How can a binder grip a run of strands where hydrophobic side chains lie among acids, histidines and small polar groups? It must cover the nonpolar patches without leaving buried polar groups short of partners. Here the target is an IPExxxVDY family protein from Hymenobacter, and the binder is a nanobody. All structures and binding effects are computed, and none has been tested in the laboratory.

Target sequence: MTNSIITFSAAYDDGLGIFDVTIRHRAIEAHMHFYGEPDAWNQFGKQLLSFPRSAVDCVTFEAGSNAQDQDFLILQAYCYNAGGHSALKVVVADNHNDPSRYRLEFSIPAEPASLNKLGRLLSGWQIENNSEIVWEAQVS

Starting nanobody: QVQLVESGGGLVRTGGSLRLSCAASGSTSRIAITKWYRQAPGLQREWIATILSNGRTTYASSVEGRFTGSRENEETVYLYLNNLEPEDTAVYYCEVLLFRESGRYWGQGTQVTVSS

Backbone model:
């Protein structure tokens, strides 16, 4: 059994961030891309640095639109019990009609320190200088 | 009136190679992102590769090491399929997002058939 991995890729072009996310978890491989400000991932990363502030804390990143024929991504760090154990929730959807539709929803267990590390990687990411960040989830 | 033309599919024996191409015409905008998918009969569409405008590529584990995506120019992207296996038989699609445009464009697909 291998740890789950998320690869964050980016291109910077004329003030615009072009992003790709590839997620490998068990037998699931998911991907999503979006355009945004160059600091889109930095903002999410900064919020993860202090996660969790309480046992009900959550930190959410959302890209795309949950509308017909639109790609959609959620990454959400949350605590799943009163002891403060945590996970990263993943939602990826393409919102097409059947039979082409897919939607993936799952959680990647990850201890708070592992999510704080993701925060450090993302908050310091200068996409002009480095086009890829790799994060491997740690549960212990 | 953007037109997306996929080509390069065909019949090939196990272990063979093909080059697929994805070309956008009818627009002066450059390609920002190209994604390749495939769909075998009765299965969900499977993402297999992403090529960003700076040449960065990512691959699904099922094709990593065998398929290579490359950007030829601002209008054309290739996907090189090597060491093909019967399980690679599918219709291959590209999805193209043009720089600073909101629309996504899909081709009609190109059939790849790998015989044993």
């Amino acid at each position: 059994m291998t740890n789950s991995i998320i690869t964050f890729s980016a291109a910077y072009d004329d003030g615009l961030g072009i992003f790709d996310v590839t997620i490998r978890h068990r037998a699931i491989e998911a991907h999503m891309h979006f355009y945004g400000e160059p600091d889109a991932w930095n903002q999410f990363g900064k919020q993860l640095l202090s996660f969790p502030r309480s046992a009900v804390d959550c930190v959410t990143f959302e890209a795309g639109s949950n509308a017909q024929d639109q790609d959609f991504l959620i990454l959400q760090a949350y605590c799943y019990n009163a002891g403060g154990h945590s996970a990263l929730k993943v939602v990826v959807a393409d919102n097409h009609n059947d039979p082409s539709r897919y939607r993936l929803e799952f959680s990647i267990p990850a201890e708070p320190a592992s999510l704080n590390k993701l925060g450090r990687l993302l908050s310091g990411w200068q996409i002009e200088n480095n086009s890829e960040i790799v994060w491997e989830a740690q549960v212990s | 009136q953007v037109q997306l033309v996929e080509s390069g599919g065909g019949l090939v024996r196990t272990g063979g190679s093909l080059r697929l191409s994805c070309a956008a015409s009818g627009s002066t905008s450059r390609i920002a992102i190209t994604k390749w998918y495939r769909q075998a009969p009765g299965l969900q569409r499977e993402w297999i590769a992403t090529i960003l405008s700076n040449g960065r590529t990512t691959y699904a584990s099922s094709v990593e090491g065998r398929f290579t995506g490359s950007r030829e120019n601002e209008e054309t992207v290739y996907l090189y399929l090597n060491n093909l296996e019967p399980e690679d038989t599918a219709v291959y699609y590209c999805e193209v997002l043009l720089f600073r445009e909101s629309g996504r464009y899909w081709g009609q697909g190109t059939q790849v058939t790998v015989s044993s």

Numbering runs sequentially along each chain, with no antibody scheme. Residues belong to the binder unless marked as the target's.

## Positions 52, 56 and 57

Problem: What happens when CDR2 takes L to T at position 52, R to V at position 56 and T to V at position 57?

Solution: Predicted affinity decreases, and the variant cannot be placed reliably. Losing L52's packing against target S9, A10 and A11, or R56's salt bridge to target E132, may be responsible.

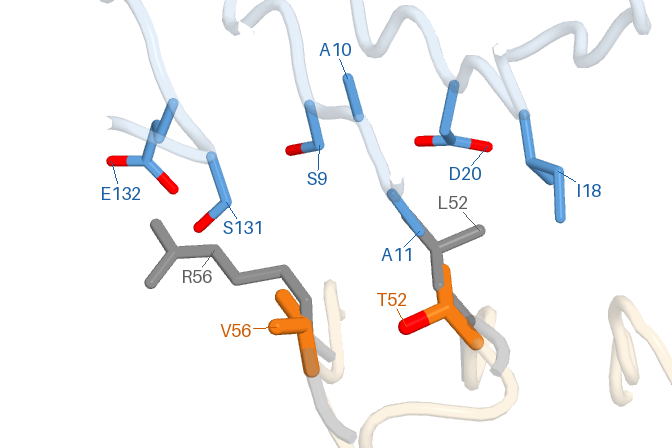
L to T at position 52 and R to V at position 56, overlaid on the earlier pose near target A11 and E132, with old side chains gray, new ones orange and target residues blue. In every panel, a dashed line is a polar contact in that particular model; the text follows the consensus of the predictions, so the two can differ.

## Positions 33, 35 and 97

Problem: What about I to F at position 33 and K to Q at position 35 in CDR1, with L to V at position 97 in CDR3?

Solution: This variant comes out ahead in the prediction and becomes the best design so far. F33 keeps target I18 and H33 while trading target Y35 for A11, F19 and D20. Q35 retains hydrogen bonds to target H31 and H33 and adds one to D20. V97 touches target I18 and Y35 as well as H33. Broader packing probably helps, though no single change can be credited.

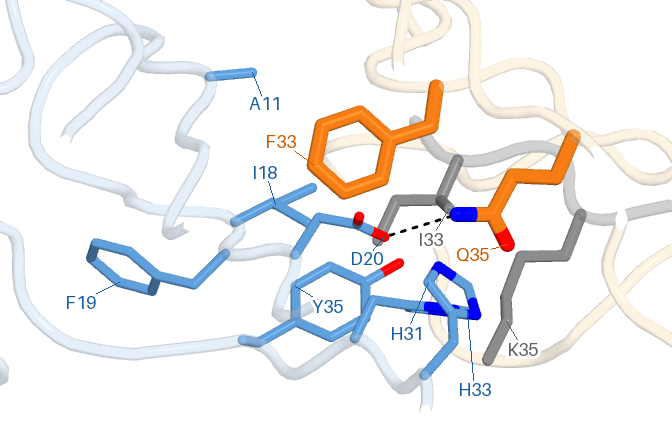
I to F at position 33 and K to Q at position 35, near target I18, D20 and H33.

## Position 58

Problem: How does T to V at position 58, in CDR2, fare?

Solution: Predicted affinity decreases sharply, with no dependable placement. T58 only grazes target S9, T22 and E132, so contacts explain little. Valine is similar in size, which suggests the hydroxyl matters.

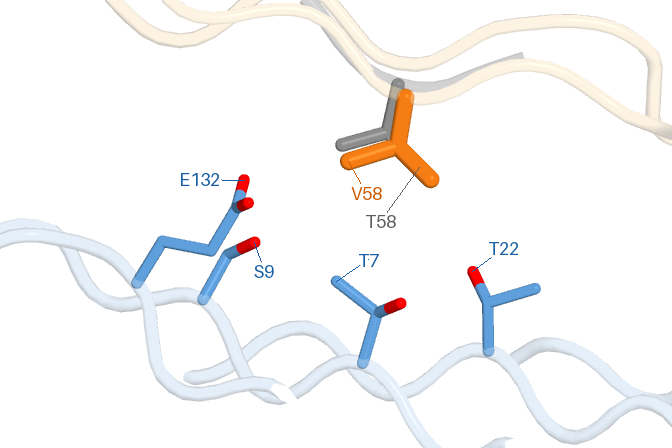
T to V at position 58, overlaid on the earlier pose near target S9 and T22.

## Position 33

Problem: What does F to Y at position 33 do in CDR1?

Solution: The variant is far less likely to bind, by the model, and its orientation is uncertain. F33 nestles among target A11, I18, F19, D20 and H33, where an added hydroxyl may lack room or a partner.

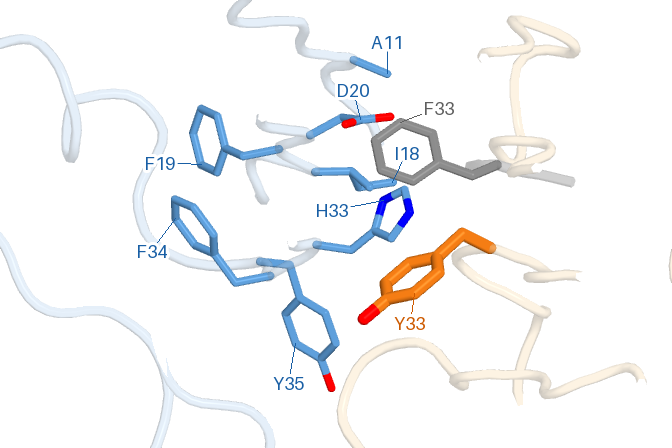
F to Y at position 33, among target I18, F19 and H33.

## Position 56

Problem: What follows from R to Q at position 56, in CDR2?

Solution: It comes out behind in the prediction. R56 only brushes target S131 and E132, whereas Q56 hydrogen-bonds to S131. Losses elsewhere, including F33's packing against target A11 and F19, may outweigh that bond.

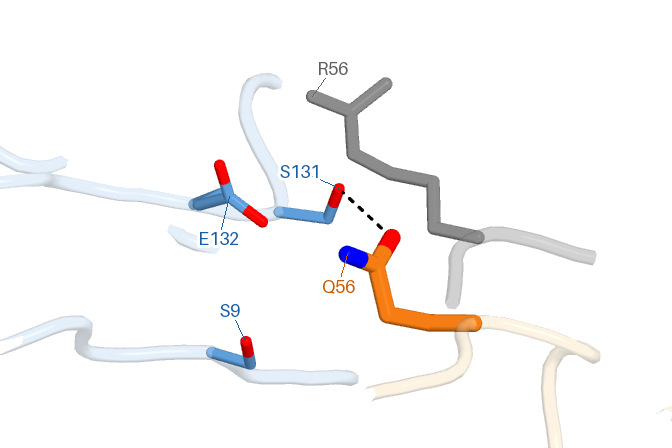
R to Q at position 56, beside target S131 and E132.

## Position 30

Problem: How does R to L at position 30, in CDR1, compare?

Solution: It is predicted to be strongly deleterious, leaving no clear binding mode. R30 forms a salt bridge with target D13, which uncharged leucine cannot replace.

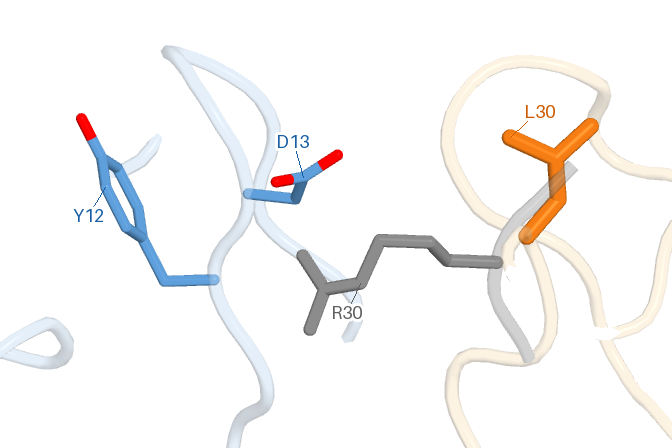
R to L at position 30, overlaid on the earlier pose near target D13.

## Position 56 again

Problem: What about R to H at position 56?

Solution: Predicted affinity increases, and the change is kept. Where arginine makes glancing contact, H56 packs against target S131 and E132 and hydrogen-bonds to target S9 and E132. A compact polar ring may fit here better than flexible arginine or glutamine.

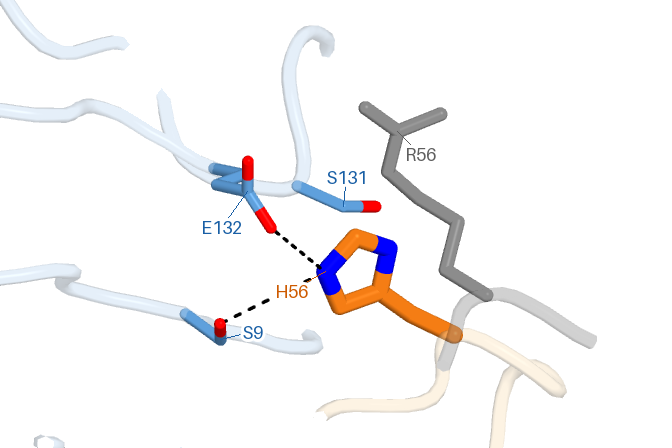
R to H at position 56, beside target S9, S131 and E132.

## Position 52

Problem: What does L to P at position 52 do in CDR2?

Solution: Binding becomes less likely, by the model. L52 lies against target S9, A10 and A11, while proline makes no lasting contact, perhaps for lack of reach.

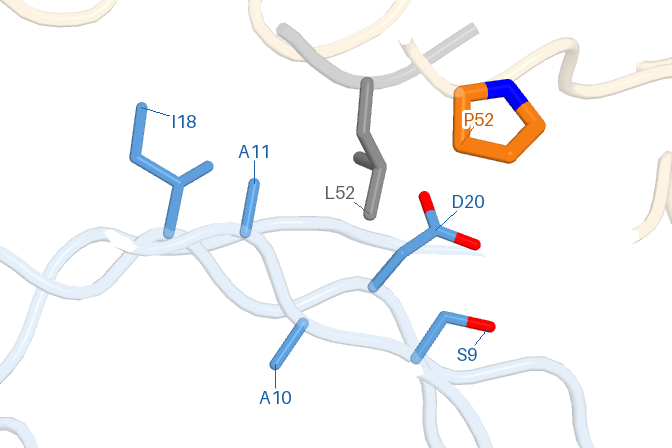
L to P at position 52, near target S9, A10 and A11.

## Position 54

Problem: How does N to S at position 54, in CDR2, fare?

Solution: It falls far behind in the prediction. N54 packs against target A11 and hydrogen-bonds to target S131. Serine merely skims A11 and seems too short to span both.

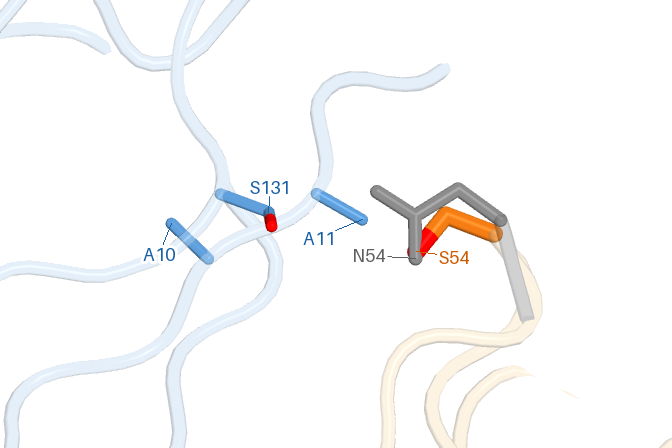
N to S at position 54, near target A11 and S131.

## Position 53

Problem: What results from S to K at position 53, in CDR2?

Solution: Predicted affinity decreases. S53 hardly meets the target, while K53 gains a salt bridge to target D13. The contacts do not readily explain this result.

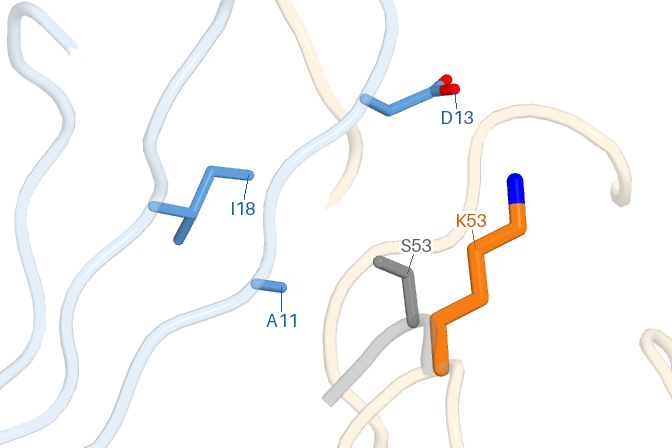
S to K at position 53, near target D13.

## Positions 30, 54 and 99

Problem: What if R to I at position 30, N to P at position 54 and F to L at position 99 come together, one in each CDR?

Solution: The combination is predicted to be highly deleterious, and no convincing complex emerges. It removes R30's charge beside target D13, N54's bond to target S131 and F99's ring against target L16 and I18. Their separate costs are unknown.

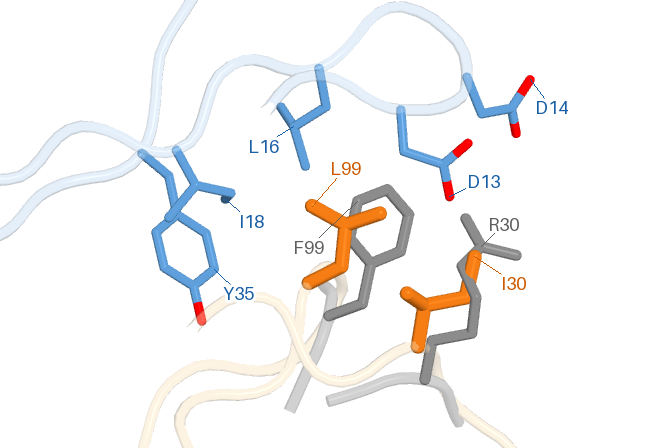
F to L at position 99 and R to I at position 30, near target D13, L16 and I18.

## Positions 95, 97 and 100

Problem: How does CDR3 respond to E to Y at position 95, V to S at position 97 and R to L at position 100?

Solution: Predicted affinity decreases steeply, and placement becomes unreliable. E95 and V97 only brush target H33, while R100 hydrogen-bonds to the backbone of target D14. Losing that bond may contribute.

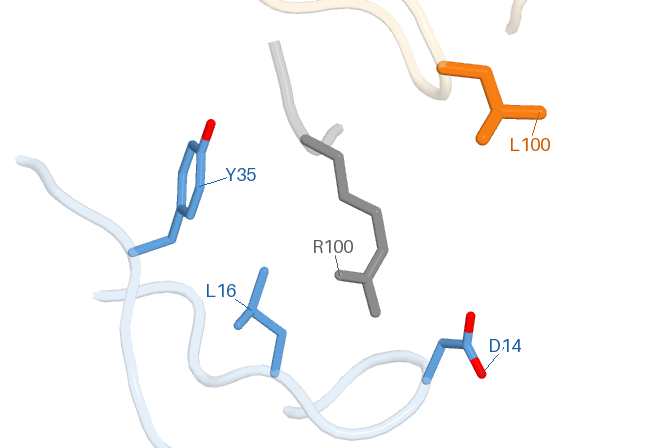
R to L at position 100, overlaid on the earlier pose near target D14 and L16.

## Position 102

Problem: What does S to R at position 102 do in CDR3?

Solution: It is predicted to be beneficial and joins the best design so far. Serine scarcely reaches target Y35, but arginine packs against it, plausibly because its long chain and flat, charged tip suit an aromatic ring.

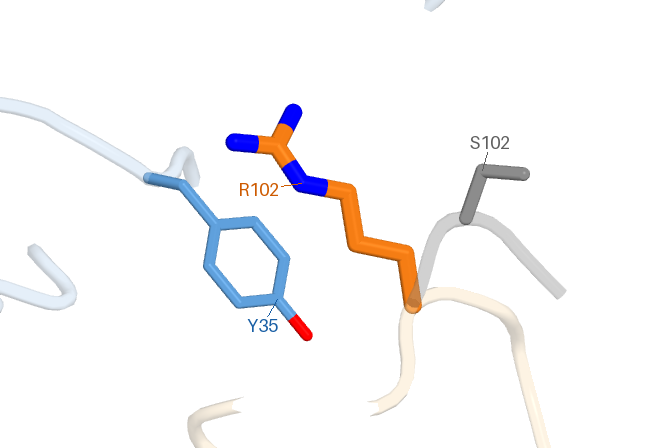
S to R at position 102, beside target Y35.

## Position 50

Problem: How does T to V at position 50, in CDR2, compare?

Solution: The variant is much less likely to bind, by the model. T50 lightly touches target D20 and H31, whereas V50 presses against D20. A nonpolar group beside that acid may be costly, and F33 also loses contact with target A11 and F19.

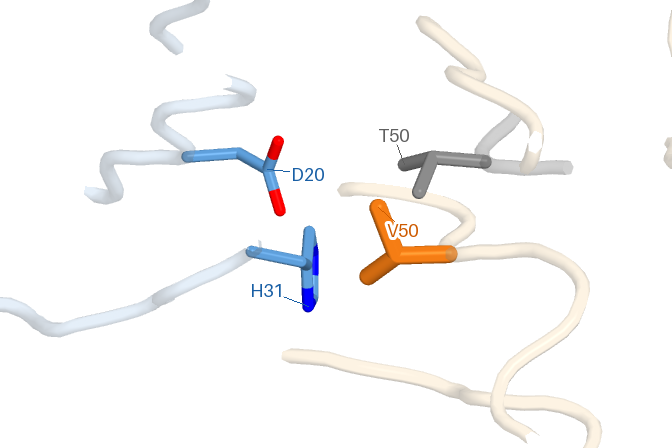
T to V at position 50, near target D20 and H31.

## Position 52 again

Problem: What about L to V at position 52?

Solution: It is predicted to be neutral, and leucine stays. L52 now only skims target S9, A10, A11 and S131, so valine's packing against A11 may be a fair exchange.

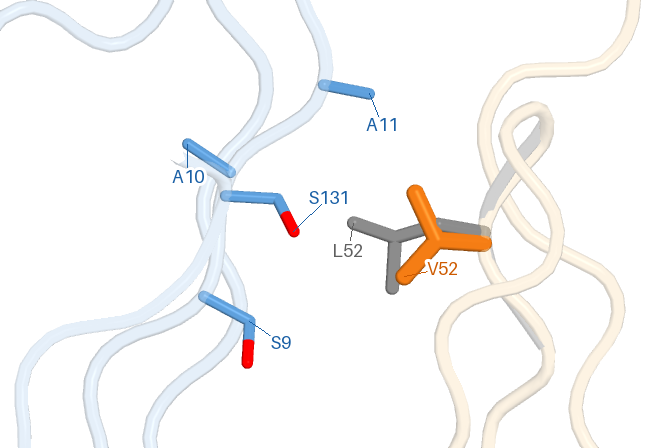
L to V at position 52, near target A10 and A11.

## Positions 59, 99 and 102

Problem: What follows from Y to F at position 59 in CDR2, with F to Y at position 99 and R to S at position 102 in CDR3?

Solution: The variant comes out far behind in the prediction. F59 preserves the backbone bond to target R24. Y99 gains a hydrogen bond to target D13 but loses target A11 and Y12, and S102 gives up target Y35. The lost packing is a likely cause.

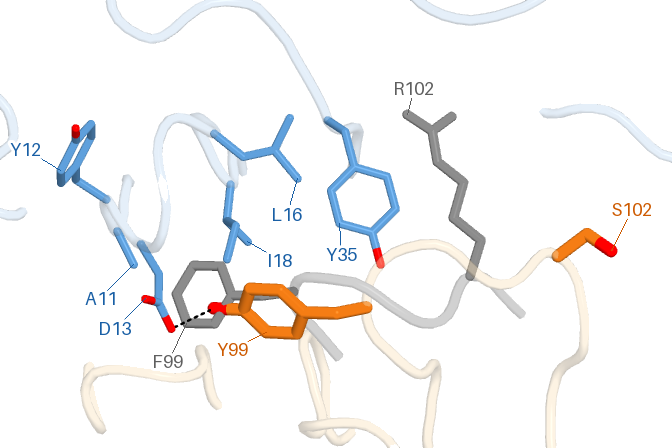
F to Y at position 99 and R to S at position 102, near target D13, I18 and Y35.

## Position 97

Problem: What does V to S at position 97 do alone?

Solution: Predicted affinity decreases. V97 now rests against target I18 and H33, while serine only grazes target H33 and Y35, suggesting that nonpolar bulk is useful here.

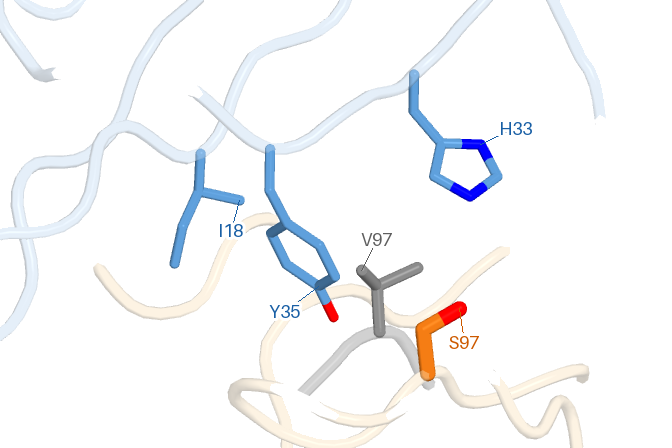
V to S at position 97, near target I18, H33 and Y35.

## Positions 58, 59 and 100

Problem: How do T to R at position 58, Y to V at position 59 and R to S at position 100 fare together?

Solution: They are predicted to be strongly deleterious. R58 keeps a hydrogen bond to target S9 and adds a salt bridge to target D20, and V59 retains its backbone bond. S100, however, loses arginine's hold on target D13, D14 and L16, which may outweigh the gains.

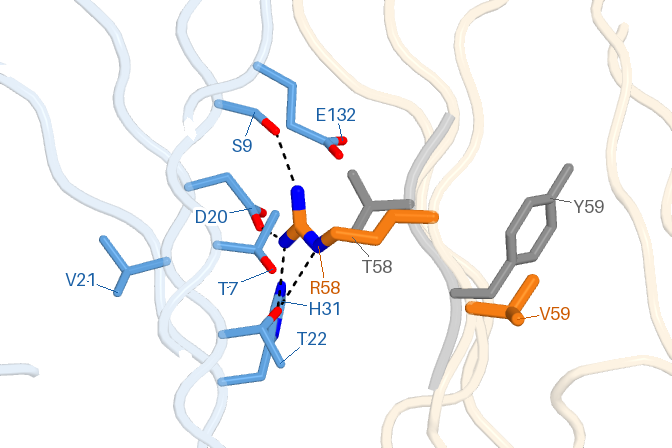
T to R at position 58 and Y to V at position 59, near target S9, D20 and T22.

## What this target wants

The overall best design carries F33, Q35, H56, V97 and R102, and comes out far ahead of the start in the prediction, with a confidently modeled interface.

Final nanobody: QVQLVESGGGLVRTGGSLRLSCAASGSTSRIAFTQWYRQAPGLQREWIATILSNGHTTYASSVEGRFTGSRENEETVYLYLNNLEPEDTAVYYCEVVLFRERGRYWGQGTQVTVSS

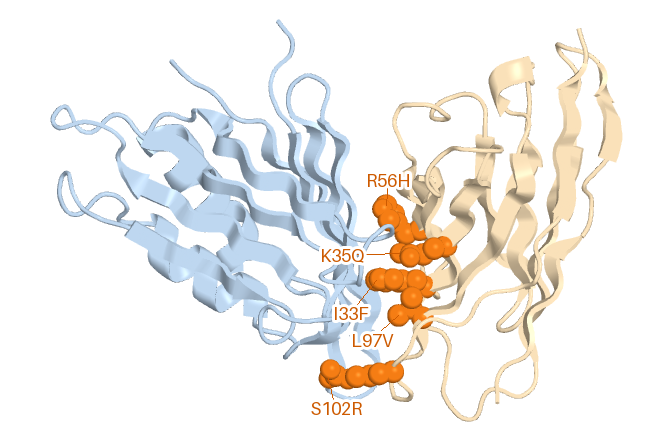
The final complex, with the target pale blue, the binder pale orange and side chains that differ from the start as orange spheres.

At the center, the predictions favor F33, Q35 and V97 as a set: nonpolar side chains over target I18 and H33, with an amide bonding to target D20 and H31. Around target D13 they favor a positive R30, and probably R100 and aromatic F99, although those two change only in combinations. R102 covers target Y35. In CDR2, polar N54 and H56 meet target S131 and E132, and threonine is preferred to valine at positions 50 and 58. Position 52 accepts leucine or valine.

The predictions argue against tyrosine at position 33, proline at 52, lysine at 53 and serine at 54 or 97. An added hydrogen bond or salt bridge does not by itself ensure higher predicted affinity.